Interviewer: How does a binder hold an exposed strand edge, where backbone groups need hydrogen-bond partners and the neighbouring helix mixes greasy and charged side chains? That is the problem on our target, an SHS2 domain-containing protein from Anaerolineae.

The target sequence: MDAERPFSGFKEVPHKADIALDVFAPNLPEMFINAAMGLYHILGIRKGTTDLEEIHITLDDIDREGLLVVFLTELLYRVEEGRVVNQFSLTIHENHLEADLKVVPVLSRQREVKAVTYHELKINKENGSYHTRLVFDL

The starting 65-residue minibinder: MKEVKDASLIELSSGEGRLEAKEYDDGTFMAIDRENEDSIVALPFNDKGEPFTSLDELKAFLESL

Folding the sequences together gives this model.
Amino acid sequence: MDAERPFSGFKEVPHKADIALDVFAPNLPEMFINAAMGLYHILGIRKGTTDLEEIHITLDDIDREGLLVVFLTELLYRVEEGRVVNQFSLTIHENHLEADLKVVPVLSRQREVKAVTYHELKINKENGSYHTRLVFDL
Amino acid sequence: MKEVKDASLIELSSGEGRLEAKEYDDGTFMAIDRENEDSIVALPFNDKGEPFTSLDELKAFLESL
């Protein structure tokens, strides 16, 4: 929406710095994995020991953009619970995602991410390559 | 940031399948086992949670599995 908000007087507008990632891959599962790795990079995750815990998740959404946001939001939530993915096994078909994930403890992180956003999110495919731009609320 | 600059095929001494090693512009490596376009197994880290920094390291890890 490009509608203006009329008001009287003036208002200090907070400056905020969002972080955006451009993510590229030749297929959707790899794009999701690259996005997850980008999220972990933004967070500055330091990982714990080799005692891997295995978890299984299933996710659905009405479109692939929604599926990507739900996937990354799930990973973000698990980071808040002290777990980070070390190995991915993903299957994505018709906006359904199944994952077998091997996770390790989070020892520390350098940054917080409040949310994975839908801001202008579109997954495009051109010349056999998927591309999207993700925006994270810090 | 992190872009693939090279990809190669890895053949394990066991003869099990073929894996793709992706080298990134930051000097790290990830192994991908791609059964079809819907399904991927990705190994971006060793058992200590560290990225692989050479192809030899990645291959040694894969052989140890």

Designer: The binder lays a strand along that edge, pairing with target Phe88, Leu90 and Ile92. All structures and binding effects here are computed, not measured, and may be mistaken.

Interviewer: Binder Ala42 touches target Ile33 and pairs with Phe88, while binder Leu43 rests on target Gln87. Does binding get worse or better with serine in place of Ala42 and methionine in place of Leu43?

Designer: Much worse, the prediction says, with no reliable bound arrangement. A hydroxyl may suit the greasy helix poorly, but either substitution could be responsible.

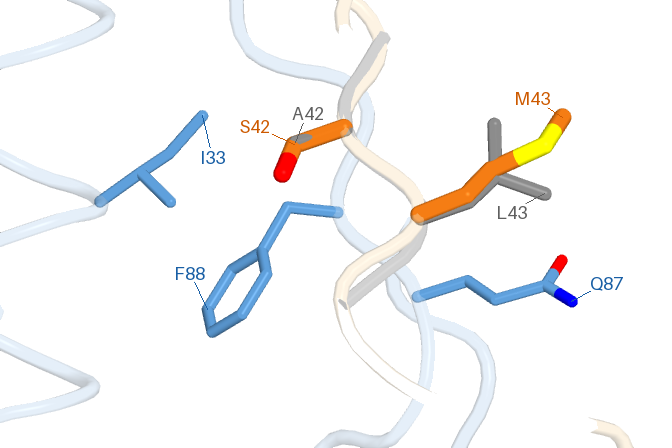
Serine in place of Ala42 and methionine in place of Leu43 near target Ile33, Gln87 and Phe88, with old side chains gray, new ones orange and target residues blue. In every panel, a dashed line is a polar contact in that particular model; some don't hold up in repeat predictions, and the text doesn't count them.

Interviewer: Binder Asp38 hydrogen-bonds to target His93 and pairs with the backbone of Ile92. Would glutamate in its place hold more firmly?

Designer: No, far less firmly in the model, and no clear placement emerges. Keeping the charge is apparently insufficient, though the contacts don't reveal why.

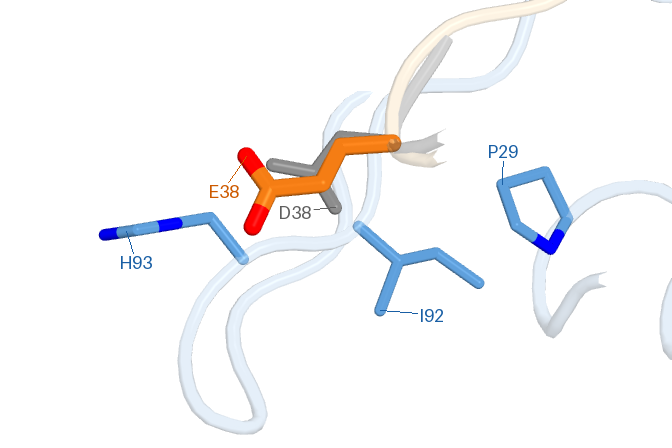
Glutamate in place of Asp38, near target Ile92 and His93.

Interviewer: Binder Met30 grazes target Asn34, and binder Phe45 lies against target Met37, Lys47 and Asn86. Good or bad: aspartate in place of Met30 and glutamine in place of Phe45?

Designer: Very bad for predicted binding, and the docking becomes uncertain. Both trade nonpolar surface for polar groups, which probably cost more to bury.

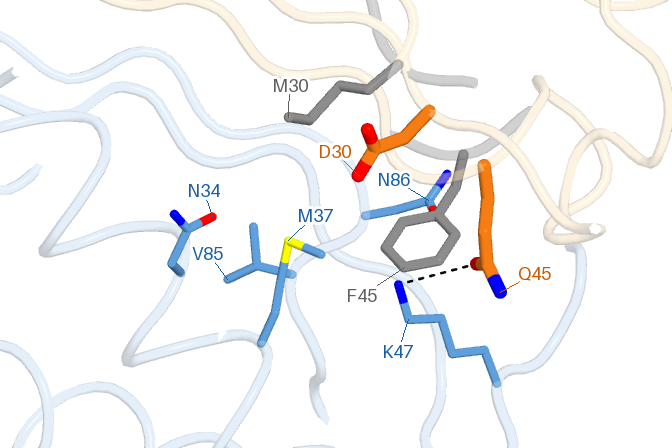
Glutamine in place of Phe45 and aspartate in place of Met30, near target Asn34, Met37, Lys47 and Asn86.

Interviewer: How does affinity change with proline in place of the strand-pairing Ala42 and valine in place of Asp47, which touches target Thr50?

Designer: It is expected to fall sharply, with no dependable complex. Proline lacks the amide hydrogen used in strand pairing, making it the likelier culprit, although valine may contribute.

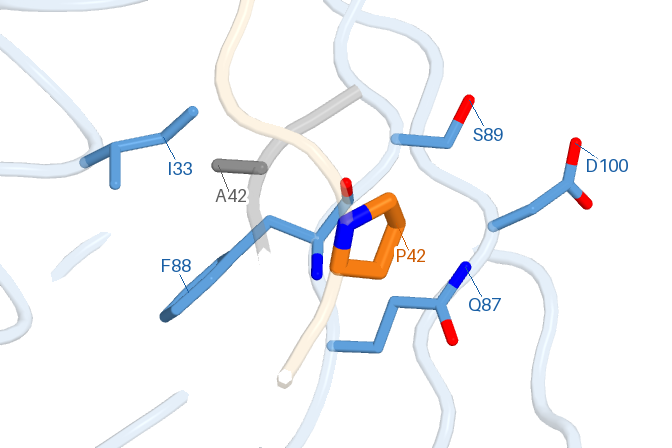
Proline in place of Ala42, overlaid on the earlier pose, near target Ile33 and Phe88.

Interviewer: Is binding worse or better with glycine in place of Asp38, the partner of target Ile92 and His93, and alanine in place of Pro51, which has no lasting target contact?

Designer: Much worse, as modelled, and the binder finds no convincing position. Both substitutions may loosen their loops.

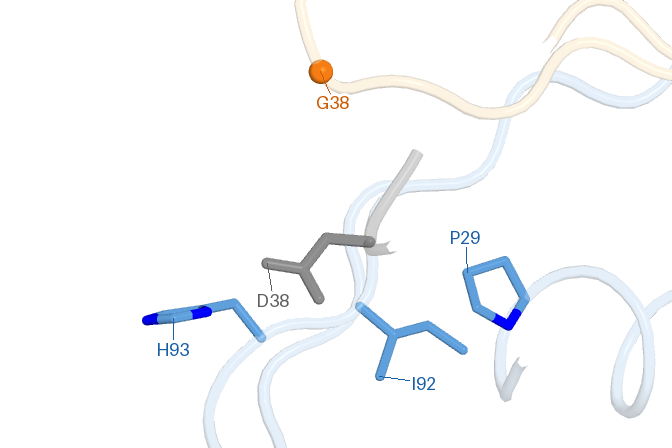
Glycine in place of Asp38, overlaid on the earlier pose, near target Ile92 and His93.

Interviewer: Binder Pro44 sits against target Met37 and Phe88. Would phenylalanine in its place hold more firmly, together with tyrosine in place of Leu43, over target Gln87?

Designer: No, the predicted hold is about the same, so the start remains the running best. Tyrosine keeps target Gln87, and phenylalanine adds target Ile33 to proline's contacts, but binder Asn46 loses its backbone hydrogen bond to target Asn86. Gains and losses may cancel.

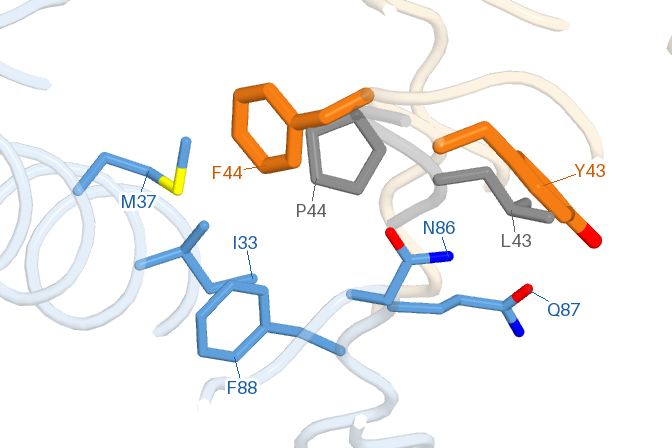
Phenylalanine in place of Pro44 and tyrosine in place of Leu43, near target Ile33, Met37, Gln87 and Phe88.

Interviewer: Binder Glu37 brushes target Asn27 and Pro29. Binder Ile40 covers target Pro29, Glu30 and Ile33 and pairs with Leu90. Good or bad: histidine in place of Glu37 and alanine in place of Ile40?

Designer: Bad, by prediction, with no trustworthy pose. Alanine gives up a branched side chain that favors strands, which may matter, but histidine's effect can't be separated.

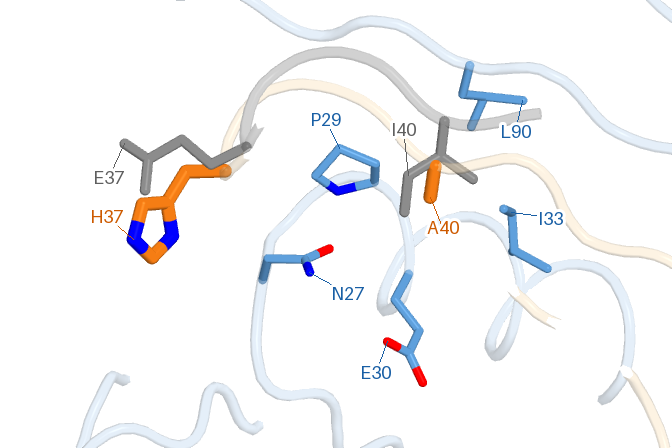
Alanine in place of Ile40 and histidine in place of Glu37, near target Asn27, Pro29, Glu30 and Ile33.

Interviewer: Glu3, on the binder's first strand, has no regular target contact. How does isoleucine in its place change affinity?

Designer: It raises predicted affinity greatly, and this becomes the running best. Ile3 nestles against target Pro6, Gly9 and Phe10. Binder Lys2 now pairs with the backbone of target Phe10, and binder Met1 meets target Lys11. A hydrophobic, strand-favoring residue seems to anchor a second patch.

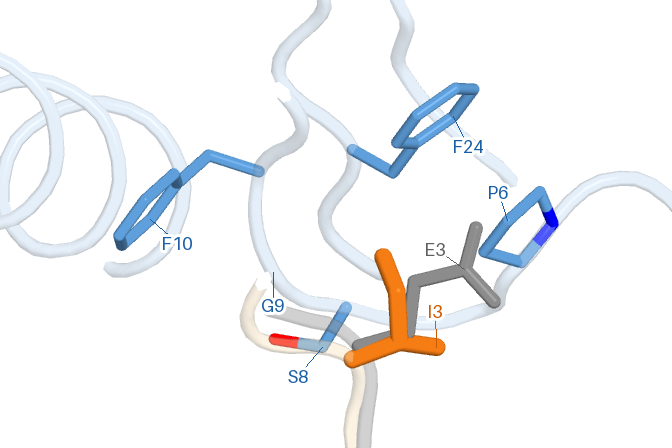
Isoleucine in place of Glu3, near target Pro6, Gly9, Phe10 and Phe24.

Interviewer: Binder Lys22 forms a salt bridge with target Glu30. Is binding worse or better with tyrosine in its place, plus threonine in place of Ile40, which contacts target Pro29, Glu30, Ile33 and Leu90?

Designer: Better, in the prediction, and both join the running best. Tyr22 lies against target Phe7 and Glu30, hydrogen-bonding to the latter. Thr40 keeps target Ile33 and the Leu90 pairing, and adds a hydrogen bond to target Asn27. These plausibly outweigh some lost packing, though neither substitution earns the credit alone.

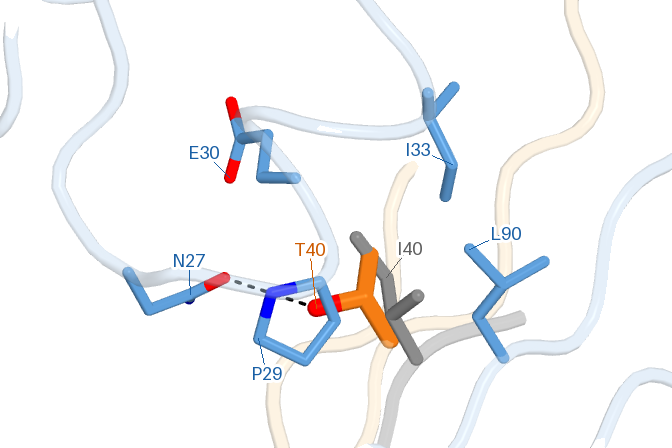
Threonine in place of Ile40, near target Asn27, Ile33 and Leu90.

Interviewer: Binder Ser39 hydrogen-bonds to target Thr91. Would isoleucine in its place tighten the hold, along with leucine in place of Pro44, beside target Met37 and Phe88?

Designer: No, the computed hold is far weaker. Leu44 keeps those contacts and pairs with target Asn86, but Ile39 loses the Thr91 bond. The bonds from binder Asp38 to target His93 and binder Asn46 to target Asn86 also go, so disrupted hydrogen bonding may be the cost.

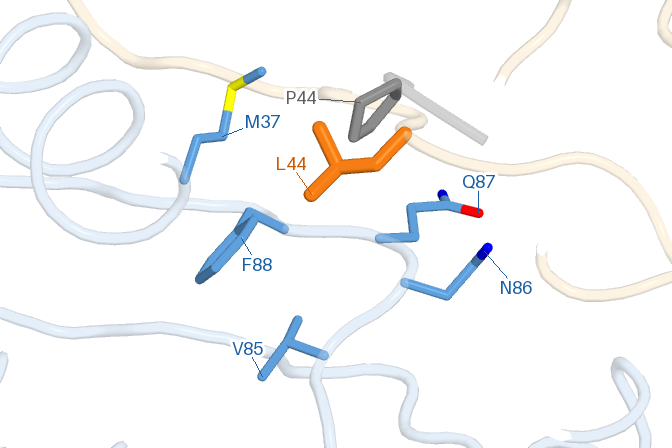
Leucine in place of Pro44, near target Met37, Asn86 and Phe88.

Interviewer: Arg34, in a binder loop, skims target Phe7, Pro26, Asn27 and Glu30. Is tyrosine in its place good or bad?

Designer: Very bad, as predicted binding goes, leaving no settled arrangement. Such light contacts don't explain it, though arginine's charge may help near target Glu30.

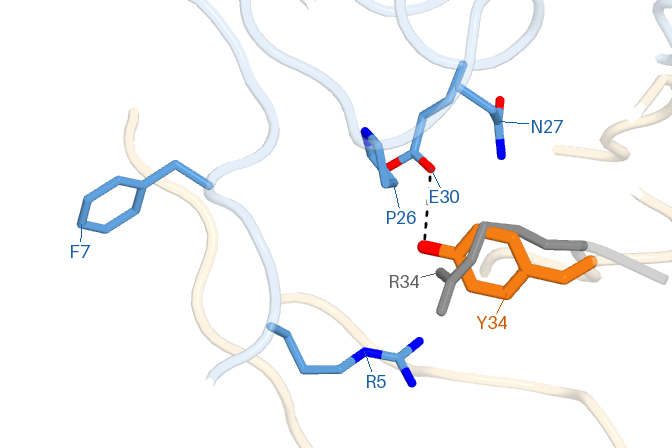
Tyrosine in place of Arg34, near target Phe7, Pro26, Asn27 and Glu30.

Interviewer: What happens to affinity with only serine in place of Pro44, over target Met37 and Phe88?

Designer: Modelled affinity drops steeply, with no reliable docking. That hydrophobic patch probably needs a nonpolar partner, which fits the earlier tolerance of phenylalanine.

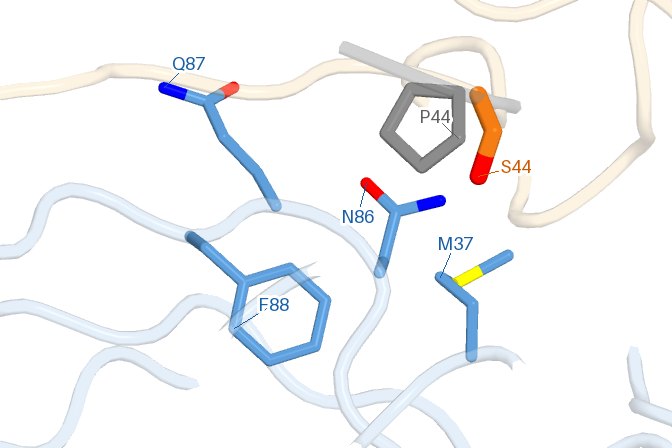
Serine in place of Pro44, near target Met37 and Phe88.

Interviewer: Binder Tyr22 meets target Phe7 and Glu30, and binder Phe45 meets target Met37, Lys47 and Asn86. Worse or better with phenylalanine in place of Tyr22 and serine in place of Phe45?

Designer: Worse, the model suggests. Phe22 keeps the packing but loses the Glu30 hydrogen bond. Ser45 hydrogen-bonds to target Lys47 and Asn86 but leaves Met37. Either loss could account for it.

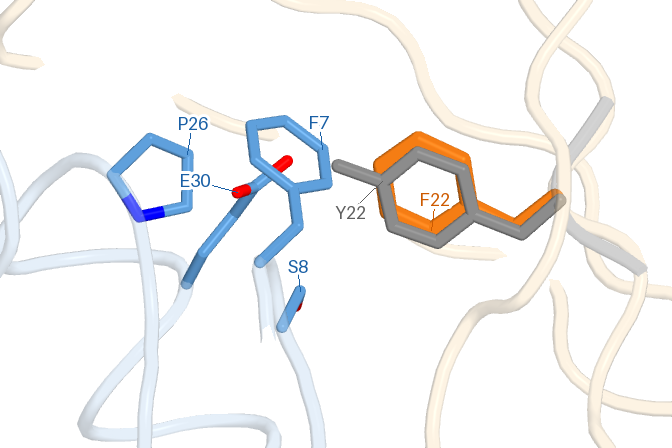
Phenylalanine in place of Tyr22, near target Phe7 and Glu30.

Interviewer: Would the grip be firmer with tyrosine in place of Asp38, bonded to target Ile92 and His93, and leucine in place of Lys48, which leans on target Thr49?

Designer: No, it is expected to be about as firm, so the running best stays. Tyr38 retains the backbone pairing and rests against target His93, perhaps compensating for the lost hydrogen bond. Leu48 still touches target Thr49.

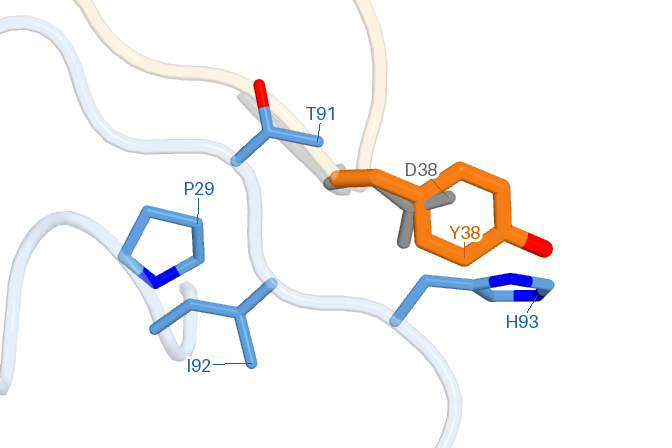
Tyrosine in place of Asp38, near target Ile92 and His93.

Interviewer: Binder Tyr22 and Thr40 hydrogen-bond to target Glu30 and Asn27, respectively. Is this step good or bad: arginine in place of Tyr22 and serine in place of Thr40?

Designer: Very bad, by prediction, with no credible placement. Both can still hydrogen-bond, so the missing ring against target Phe7 or the missing methyl near target Ile33 may be to blame.

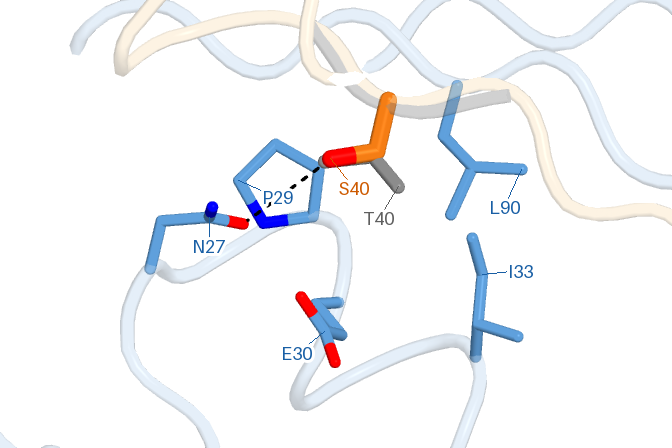
Serine in place of Thr40, near target Asn27, Ile33 and Leu90.

Interviewer: Binder Ile32 now only grazes target Glu30. How does arginine in its place affect affinity?

Designer: It lowers computed affinity greatly, despite forming a salt bridge with Glu30. The contacts don't explain that; perhaps isoleucine supports the binder's own sheet.

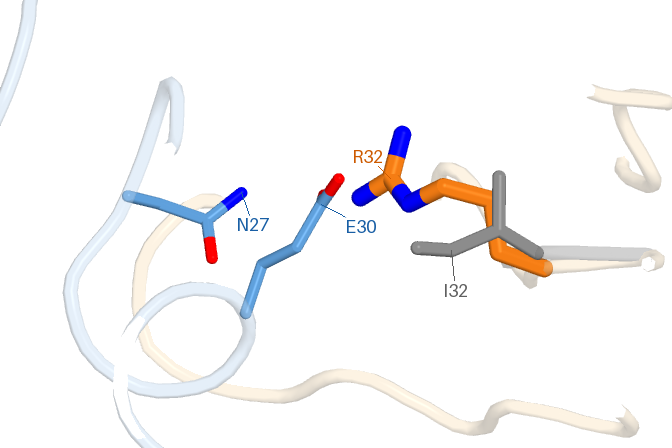
Arginine in place of Ile32, near target Asn27 and Glu30.

Interviewer: Is binding worse or better with methionine in place of that same Ile32 and histidine in place of Lys48, against target Thr49?

Designer: Worse, as modelled. Met32 presses on target Glu30, but His48 scarcely reaches Thr49, and binder Asn46 loses its bond to target Asn86. A shifted loop or the loss of isoleucine could be responsible.

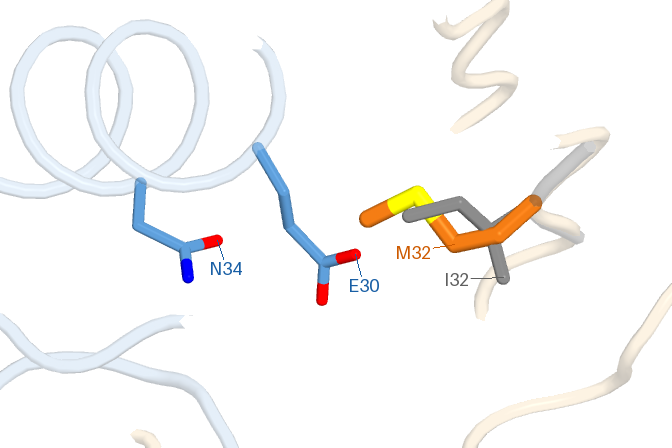
Methionine in place of Ile32, near target Glu30 and Asn34.

Interviewer: Binder Ile3 sits among target Pro6, Gly9, Phe10 and Phe24. Would threonine in its place hold more firmly, with alanine in place of Leu43, over target Gln87?

Designer: No, far less firmly in the prediction. Thr3 keeps only target Phe24, and Ala43 hardly reaches Gln87. Binder Tyr22 slips from target Phe7, and binder Phe45 from target Met37. New contacts at target Arg5 and Pro6 apparently can't replace the lost packing.

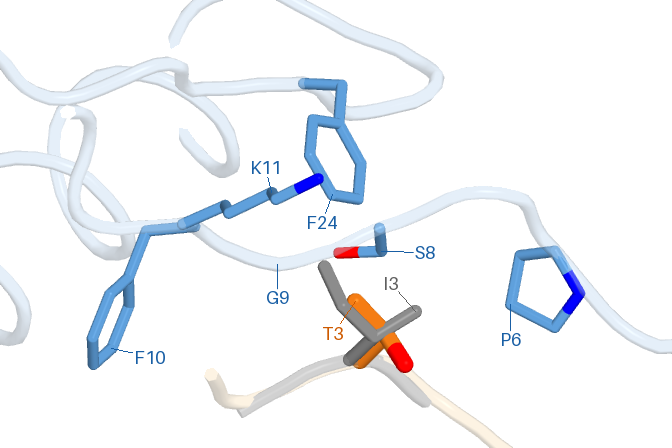
Threonine in place of Ile3, near target Pro6, Gly9, Phe10 and Phe24.

Interviewer: Which design comes out best overall?

Designer: The one with isoleucine in place of Glu3, tyrosine in place of Lys22 and threonine in place of Ile40. It is predicted to bind far better than the start, through a confidently modelled interface.

Its sequence: MKIVKDASLIELSSGEGRLEAYEYDDGTFMAIDRENEDSTVALPFNDKGEPFTSLDELKAFLESL

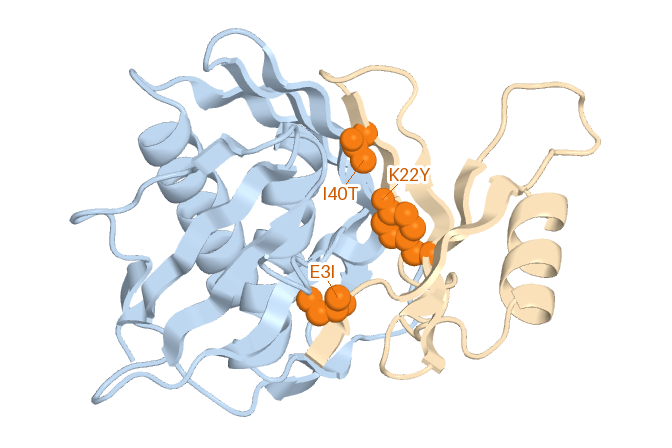
The final complex, with the target pale blue, the binder pale orange and side chains that differ from the start as orange spheres.

Interviewer: So what does this target want from a binder?

Designer: The predictions favor backbone pairing along two stretches: binder positions 38, 40 and 42 with target Ile92, Leu90 and Phe88, and binder positions 2 and 4 with target Phe10 and Ser8. Hydrophobic isoleucine at binder position 3 is the clearest single gain. Tyrosine at 22 and threonine at 40 are favored as a pair, each combining packing with a hydrogen bond.

Elsewhere on the binder, they favor a nonpolar ring at 44 and keeping Ile32 and Arg34. Ser39, Ala42 and Phe45 also look worth keeping, though that evidence comes from paired substitutions. Position 38 accepts aspartate or, apparently, tyrosine, while glutamate fares poorly. The predictions argue against proline within the pairing strand, small polar residues over the hydrophobic patches, and assuming that a new salt bridge means tighter binding.